# Fitting a minibinder to a tick lipocalin

## The target and its site

The target was a protein with a lipocalin/cytosolic fatty-acid binding domain, from the tick Amblyomma maculatum.

Target sequence: MCEYYFRSCLMSNMRAAILVSIFALASASYDYKGRPTIDDVVKFFETEENIWLRTRSYSRRIENSEPRCIFFKRLLVTEKELKLRTSFSFGSTTTSTHLTAKLSRGRGLDDAPVIEDNTRGQKRRYSFQYFNEEEKCAVITFSDPEWNLKCELHVWQQEVKASSLPNCEREFDDLCLGRPKYKVFHDTCSLT

The starting design was a three-helix minibinder of 64 residues.

Starting sequence: MDEEFDFLSENEKKILKFIKKFAKERNDKAAKSLVKLFKDSVKDPNSSKSETLEILQMATLMLI

Predicted complex (target, then binder):
Amino acid sequence: MCEYYFRSCLMSNMRAAILVSIFALASASYDYKGRPTIDDVVKFFETEENIWLRTRSYSRRIENSEPRCIFFKRLLVTEKELKLRTSFSFGSTTTSTHLTAKLSRGRGLDDAPVIEDNTRGQKRRYSFQYFNEEEKCAVITFSDPEWNLKCELHVWQQEVKASSLPNCEREFDDLCLGRPKYKVFHDTCSLT
Amino acid sequence: MDEEFDFLSENEKKILKFIKKFAKERNDKAAKSLVKLFKDSVKDPNSSKSETLEILQMATLMLI
Repeated sequence: MCEYYFRSCLMSNMRAAILVSIFALASASYDYKGRPTIDDVVKFFETEENIWLRTRSYSRRIENSEPRCIFFKRLLVTEKELKLRTSFSFGSTTTSTHLTAKLSRGRGLDDAPVIEDNTRGQKRRYSFQYFNEEEKCAVITFSDPEWNLKCELHVWQQEVKASSLPNCEREFDDLCLGRPKYKVFHDTCSLT
Repeated sequence: MDEEFDFLSENEKKILKFIKKFAKERNDKAAKSLVKLFKDSVKDPNSSKSETLEILQMATLMLI
């Protein structure tokens, strides 16, 4: 069966082996669901771009009013600390405030890195669940004081208008199964 | 227009009104707690306006 095709079988097998290796590397890259590290948190936030909250599993809407166009700008990123300027629009006015968070490793080897935002009377402890470097997006989660899981999809400005972020969207859907999706980035948001 | 909060900007007043409405209509315990903390801070003669504004910032961050 392969004698006439010995060179052809070898070339086909080498091409198949190369393609399988390329698919295996690509599949390992896309299918690798290893725990993000602190370095991944730093990579995600160490950008000069605005980082937009594109989608979340919870709504802050009352009637026709809500905070919109929520984004973050890096002031300082280290392996232990984030300092961000957070901005949002309410009505026609953009409001900015500062946010400081501590970074730590998860308790167990399988736990995601923790981003702890301390606020008076309440703190928010985010888990940095997924980072896709090519899609420029991350999925982070926290539990509210009533133990409801909250999910957020954050995207660098260059990709925030992308019609599809297949890997980040899949991870958001997997982590937030059965929860609603609210888009908080809109085409009317100013990117300047 | 609450003169009781004249130290707030017009934008801060709008945000406060929204947070109060959100806390009440959603029966949101965290938002209610922060609104109470803010009001108590306004009434406390030992609290500075800066400390009171920090509480408003925390309530604002809860929304986003």

The target's site combined a strand surface, including F88, F90, T95 and T97, with two loop segments, S59 to P67 and T119 to Q122. All structures and effects on binding described here were computed, not measured. Each trial made one or two substitutions in the working design, meaning the best binder so far.

## Helix 1 and the target loop around I62

Trial 1 made D28E in a binder loop, where the aspartate grazed the target's R60. The predicted interface was far worse than the working design's, and the variant had no reliable pose. So faint a contact did not explain this, although the shorter side chain may have helped shape the loop.

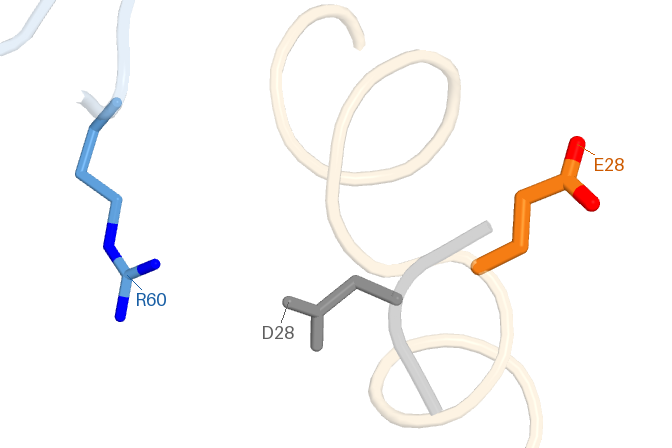
D28E near target R60, overlaid on the earlier design's pose, with the old side chain gray, the new one orange and target residues blue, as in all close-ups. The close-ups each come from a single predicted structure, whose polar contacts are dashed; some don't hold up in repeat predictions, and the text doesn't count them.

Trial 2 made F18I+E25P in helix 1. F18 lay against the target's I62, S65, E66, P67 and F90, while E25 touched target I62 and sat near the like-charged E63. The pair was predicted to reduce affinity sharply. I18 reached only target F90, and P25 made no lasting contact. Losing a broad aromatic surface and placing proline in a helix could each have been costly.

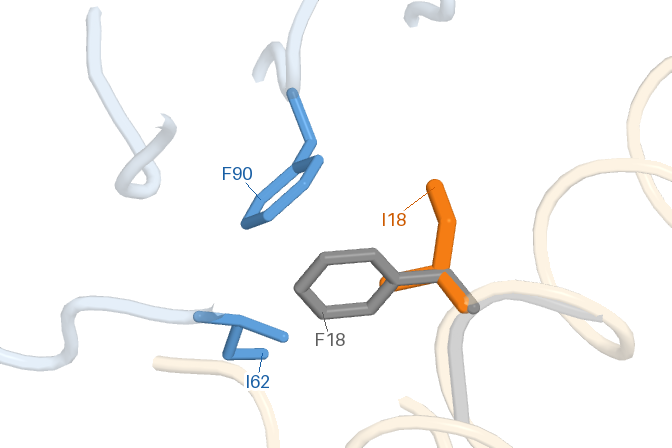
F18I with target I62 and F90, the old binder overlaid on the new pose.

Trial 3 made I15S+L63W. I15, in helix 1, rested on target T95. L63, in helix 3, touched target P67 and hydrogen-bonded through its backbone to target R56 and R60. Predicted binding went far down, and no pose could be trusted. Serine may have removed useful nonpolar surface, or tryptophan may have been too bulky.

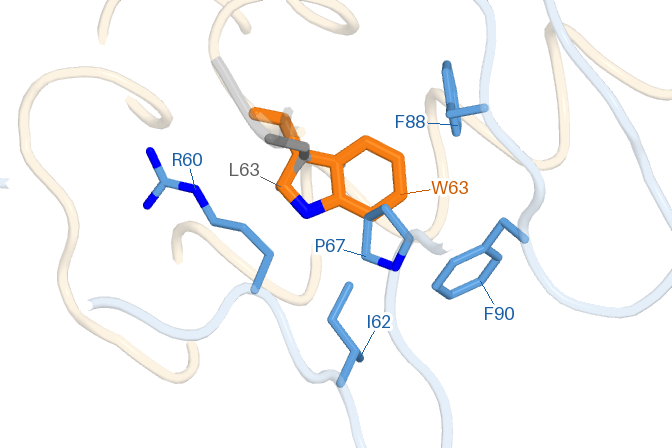
L63W with target R60, I62, P67, F88 and F90.

Trial 4 made K21H in helix 1, where lysine lay against the target's I62 and formed a salt bridge with its E63. Here modelled binding worsened greatly, leaving the pose uncertain. Histidine is shorter and mostly uncharged, so it probably could not replace that ion pair. The starting design remained the working design.

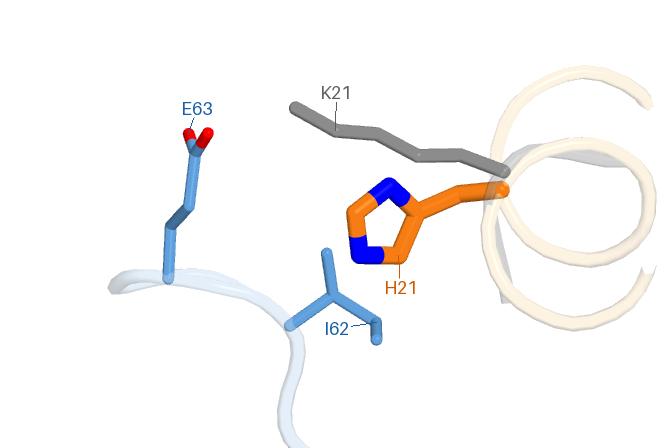
K21H with target I62 and E63, overlaid on the earlier design's pose.

## Helix 3 beside target R120

Trial 5 made E54A in helix 3, where glutamate formed a salt bridge with target R120. The variant's predicted association was disfavored relative to the working design. A54 had no stable contact, and farther away the binder's N11 lost its hydrogen bond to target T95 and F18 left target E66 and P67. The charge pair may have helped hold the binder in position.

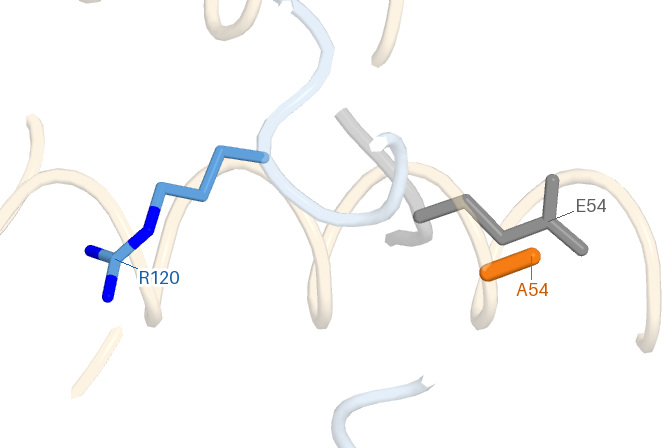
E54A with target R120.

Trial 6 made M58Q one helical turn along, where methionine packed against target T119 and R120. The predicted interface was about equal to that of the working design, which was retained. Q58 only brushed those residues, while the binder's I15 gained contact with target T93. Methionine's packing apparently mattered little, or was offset. N11 again lost its bond to target T95, so that loss alone need not be damaging.

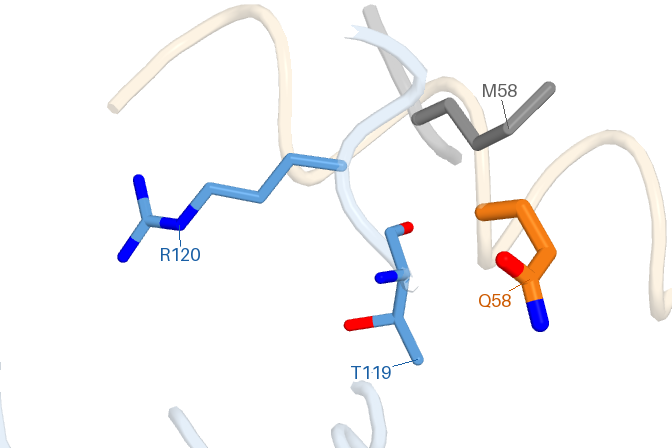
M58Q with target T119 and R120.

## Along helix 1 and its neighboring helices

Trial 7 made I19T at a helix 1 position with no persistent target contact. It was predicted to be strongly affinity-reducing. T19 also stayed off the target, and the small shifts elsewhere did not account for the result. Isoleucine may have supported the binder's own core, a role less suited to polar threonine.

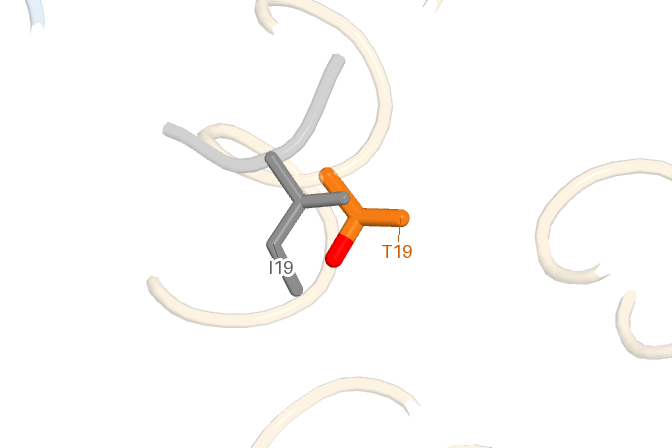
I19T, with no target residue close enough to be drawn.

Trial 8 made R26Y+L63M. R26, in helix 1, hydrogen-bonded to the backbone of target S59 and R61 and touched target I62. L63 had its contact with target P67 and backbone bonds to target R56 and R60. Computed binding went down. Y26 kept the contacts with target R61 and I62 but lost S59. M63 lay against target P67, F88 and F90 but lost both backbone bonds. The added nonpolar contact seemingly failed to repay the lost hydrogen bonds, though neither substitution was tested alone.

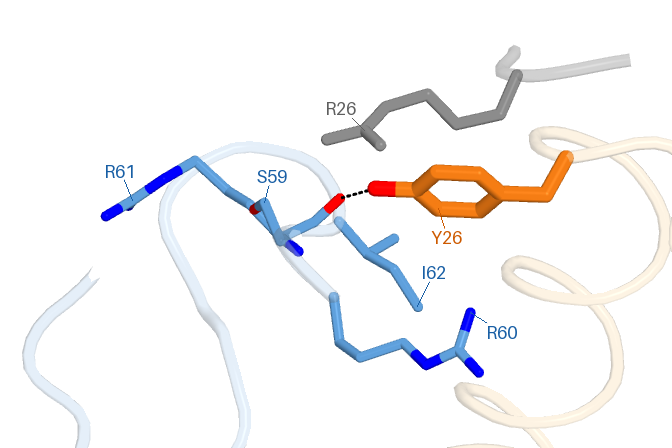
R26Y with target S59, R60, R61 and I62.

Trial 9 made I15V, shortening the helix 1 side chain that rested on target T95. With this substitution, predicted binding worsened. V15 still touched that threonine, while the binder's N11 lost its bond to it. Valine probably filled the space less fully, a reading consistent with the earlier pair containing the still smaller serine.

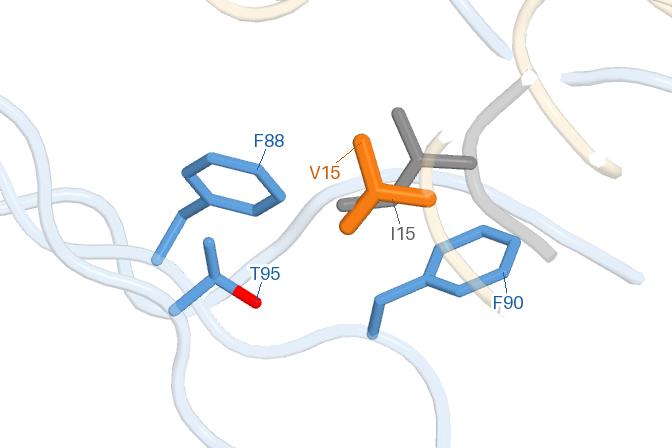
I15V with target F88, F90 and T95.

Trial 10 made F18L+L37W. F18 spanned the target's I62 loop and F90, whereas L37, in helix 2, had no regular target contact. Association was predicted to be heavily disfavored, and no dependable pose emerged. Leucine may have been a poor replacement for the ring, or tryptophan may have crowded the binder's fold. Both replacements of F18 came with a second substitution, so its importance remained an inference.

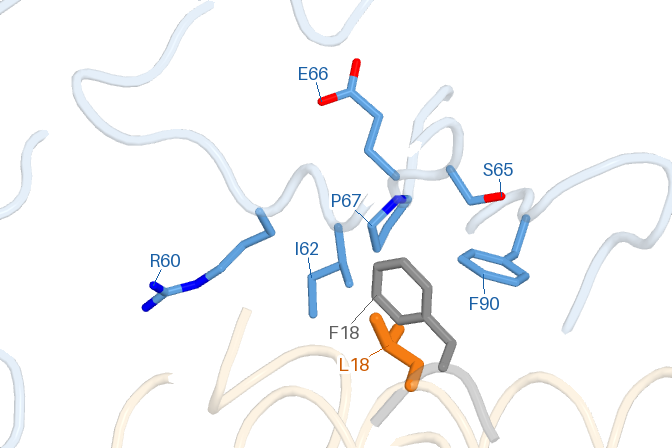
F18L with target R60, I62, S65, E66, P67 and F90.

Trial 11 made R26W+L61V. R26 bonded to the backbone of target S59 and R61, and L61, in helix 3, lay on target T97. The predicted interface was much poorer, with no well-defined pose. Like tyrosine, tryptophan lacks arginine's flexible reach and multiple hydrogen-bond donors. Valine is also shorter than leucine and less suited to a helix, so either change could have been responsible. The working design was still the starting sequence.

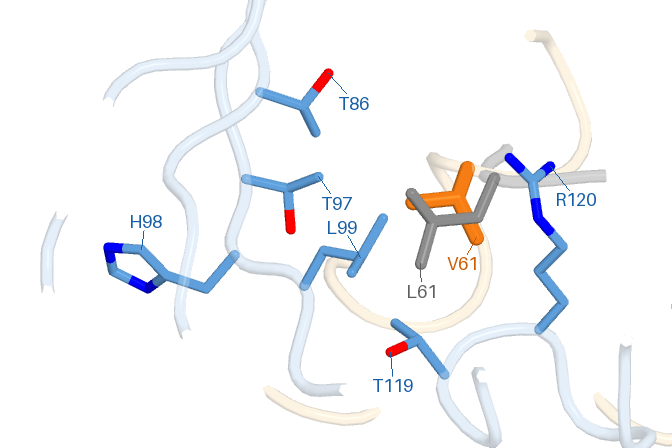
L61V with target T86, T97, H98, L99, T119 and R120.

## Helix 2 and the end of helix 3

Trial 12 made K29I+L63E. K29, in helix 2, skimmed target E146, while L63 sat on target P67 with its backbone bonded to target R56 and R60. The pair was predicted to reduce affinity greatly, and the binder could not be placed with confidence. Despite the nearby arginines, glutamate may have suited the nonpolar patch poorly, and removing the lysine may also have contributed.

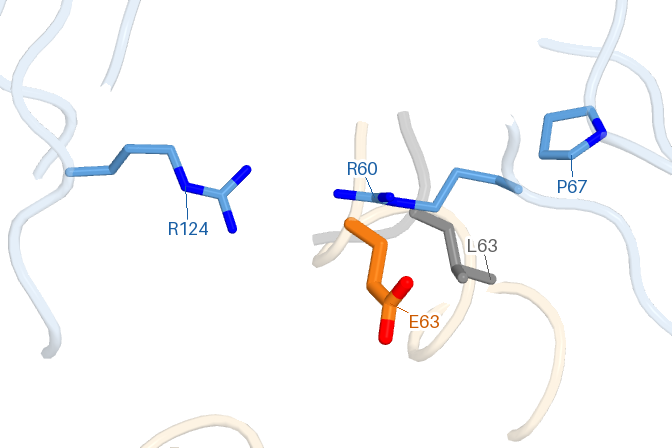
L63E with target R60, P67 and R124.

Trial 13 made A30H in helix 2, where alanine only just reached target Q122. Predicted binding went up, and this variant became the working design. H30 packed against target Q122 and hydrogen-bonded to the backbone of target R120. The larger, polar ring probably bridged a gap that alanine had left open.

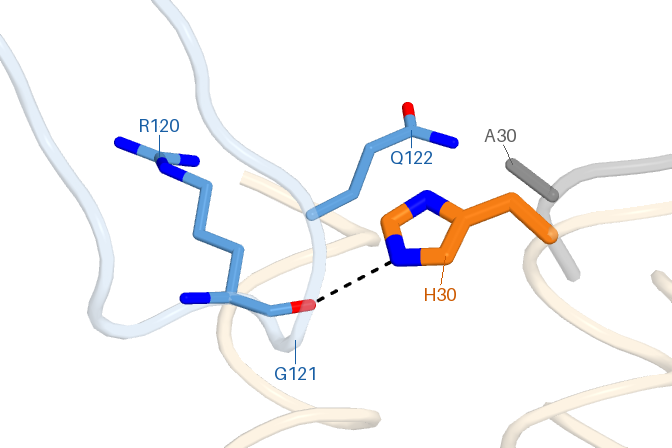
A30H with target R120, G121 and Q122.

Trial 14 made T60A in helix 3, where threonine touched target F88. Modelled binding worsened markedly, and the substitution was dropped. A60 still met that ring, but the binder's F18 lost target I62 and P67, and N11 lost its bond to target T95. Threonine's extra bulk may have set how the binder sat on the strands, with consequences as far away as helix 1.

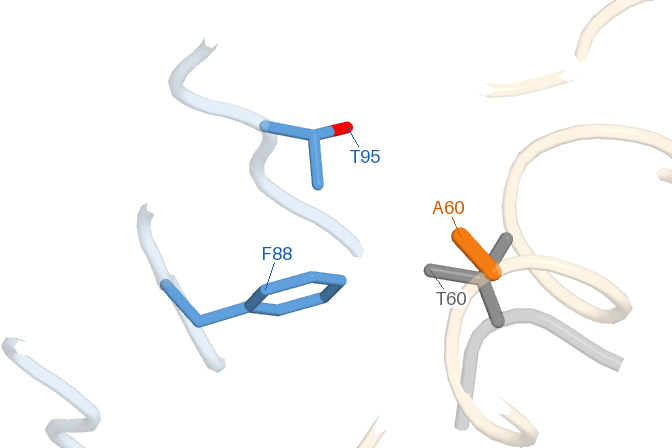
T60A with target F88 and T95.

Trial 15 made H30G+L63M. H30 engaged target R120 and Q122, and in this working design L63 touched target P67 and made a backbone bond to target R56. Predicted association was less favorable, so H30 and L63 stayed. G30 hardly reached target Q122, and M63 kept only a backbone bond, now to target R60. Losing the histidine was a plausible cause, given trial 13, but glycine also destabilizes helices, and L63M had appeared in another weaker pair.

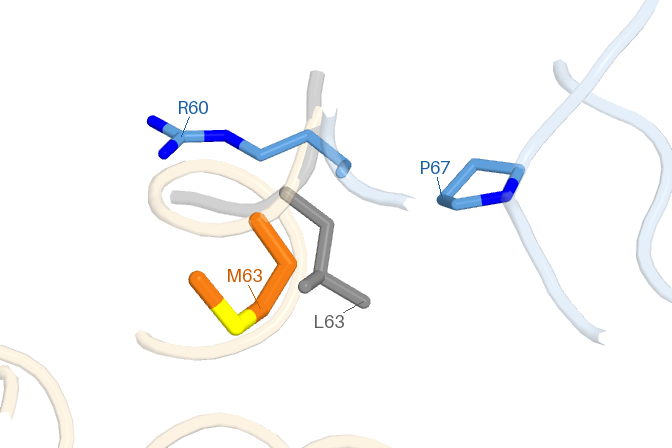
L63M with target R60 and P67.

Trial 16 made Q57R+M62N in helix 3. Q57 packed against target T97 and hydrogen-bonded to it and to the backbone of target H98. M62 made a backbone bond to target R60. The predicted interface was better than the working design's, and both substitutions were carried forward. R57 kept glutamine's contacts and added packing against target H98, while N62 kept the backbone bond. Elsewhere, the binder's H30 gained a hydrogen bond to target Q122 and I15 reached target F88, although L63 lost its bond to target R56. Arginine's longer reach may have helped, but the credit could not be divided.

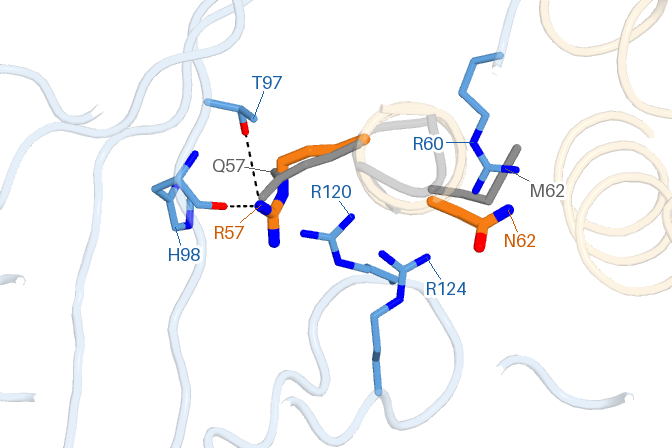
Q57R+M62N with target R60, T97, H98, R120 and R124.

## The whole interface

The best design overall carried A30H+Q57R+M62N. It had a confidently modelled interface and was predicted to bind far better than the starting design.

Final sequence: MDEEFDFLSENEKKILKFIKKFAKERNDKHAKSLVKLFKDSVKDPNSSKSETLEILRMATLNLI

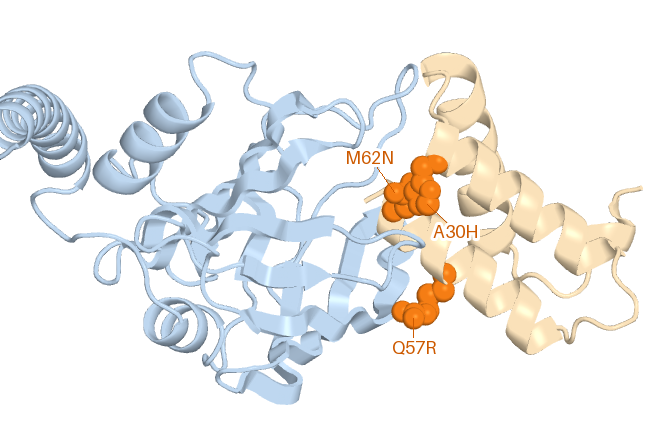
The final complex, with the target pale blue, the binder pale orange and side chains that differ from the start as orange spheres.

Against the target's I62 loop, the predictions favored a broad aromatic ring at binder position 18, lysine at 21 to pair with target E63, and arginine at 26 to bond with the loop's backbone. On the strands, they favored the bulk of the binder's I15 and T60, with L61 packing nearby and R57 reaching target T97 and H98. The binder's last three residues offered backbone hydrogen bonds to target R56 and R60, and no variant replacing L63 did better. Support for F18, R26, R57, L61, N62 and L63 came only from paired substitutions.

Beside the target's R120 loop, the clearest predicted gain came from histidine at binder position 30, which could both pack and hydrogen-bond. Glutamate was preferred to alanine at 54, although its salt bridge was absent from the final model, and position 58 tolerated glutamine. The predictions argued against shrinking the side chains on the strands, removing the charge at 21, or assuming that residues with little target contact, such as the binder's I19 and D28, were free to change.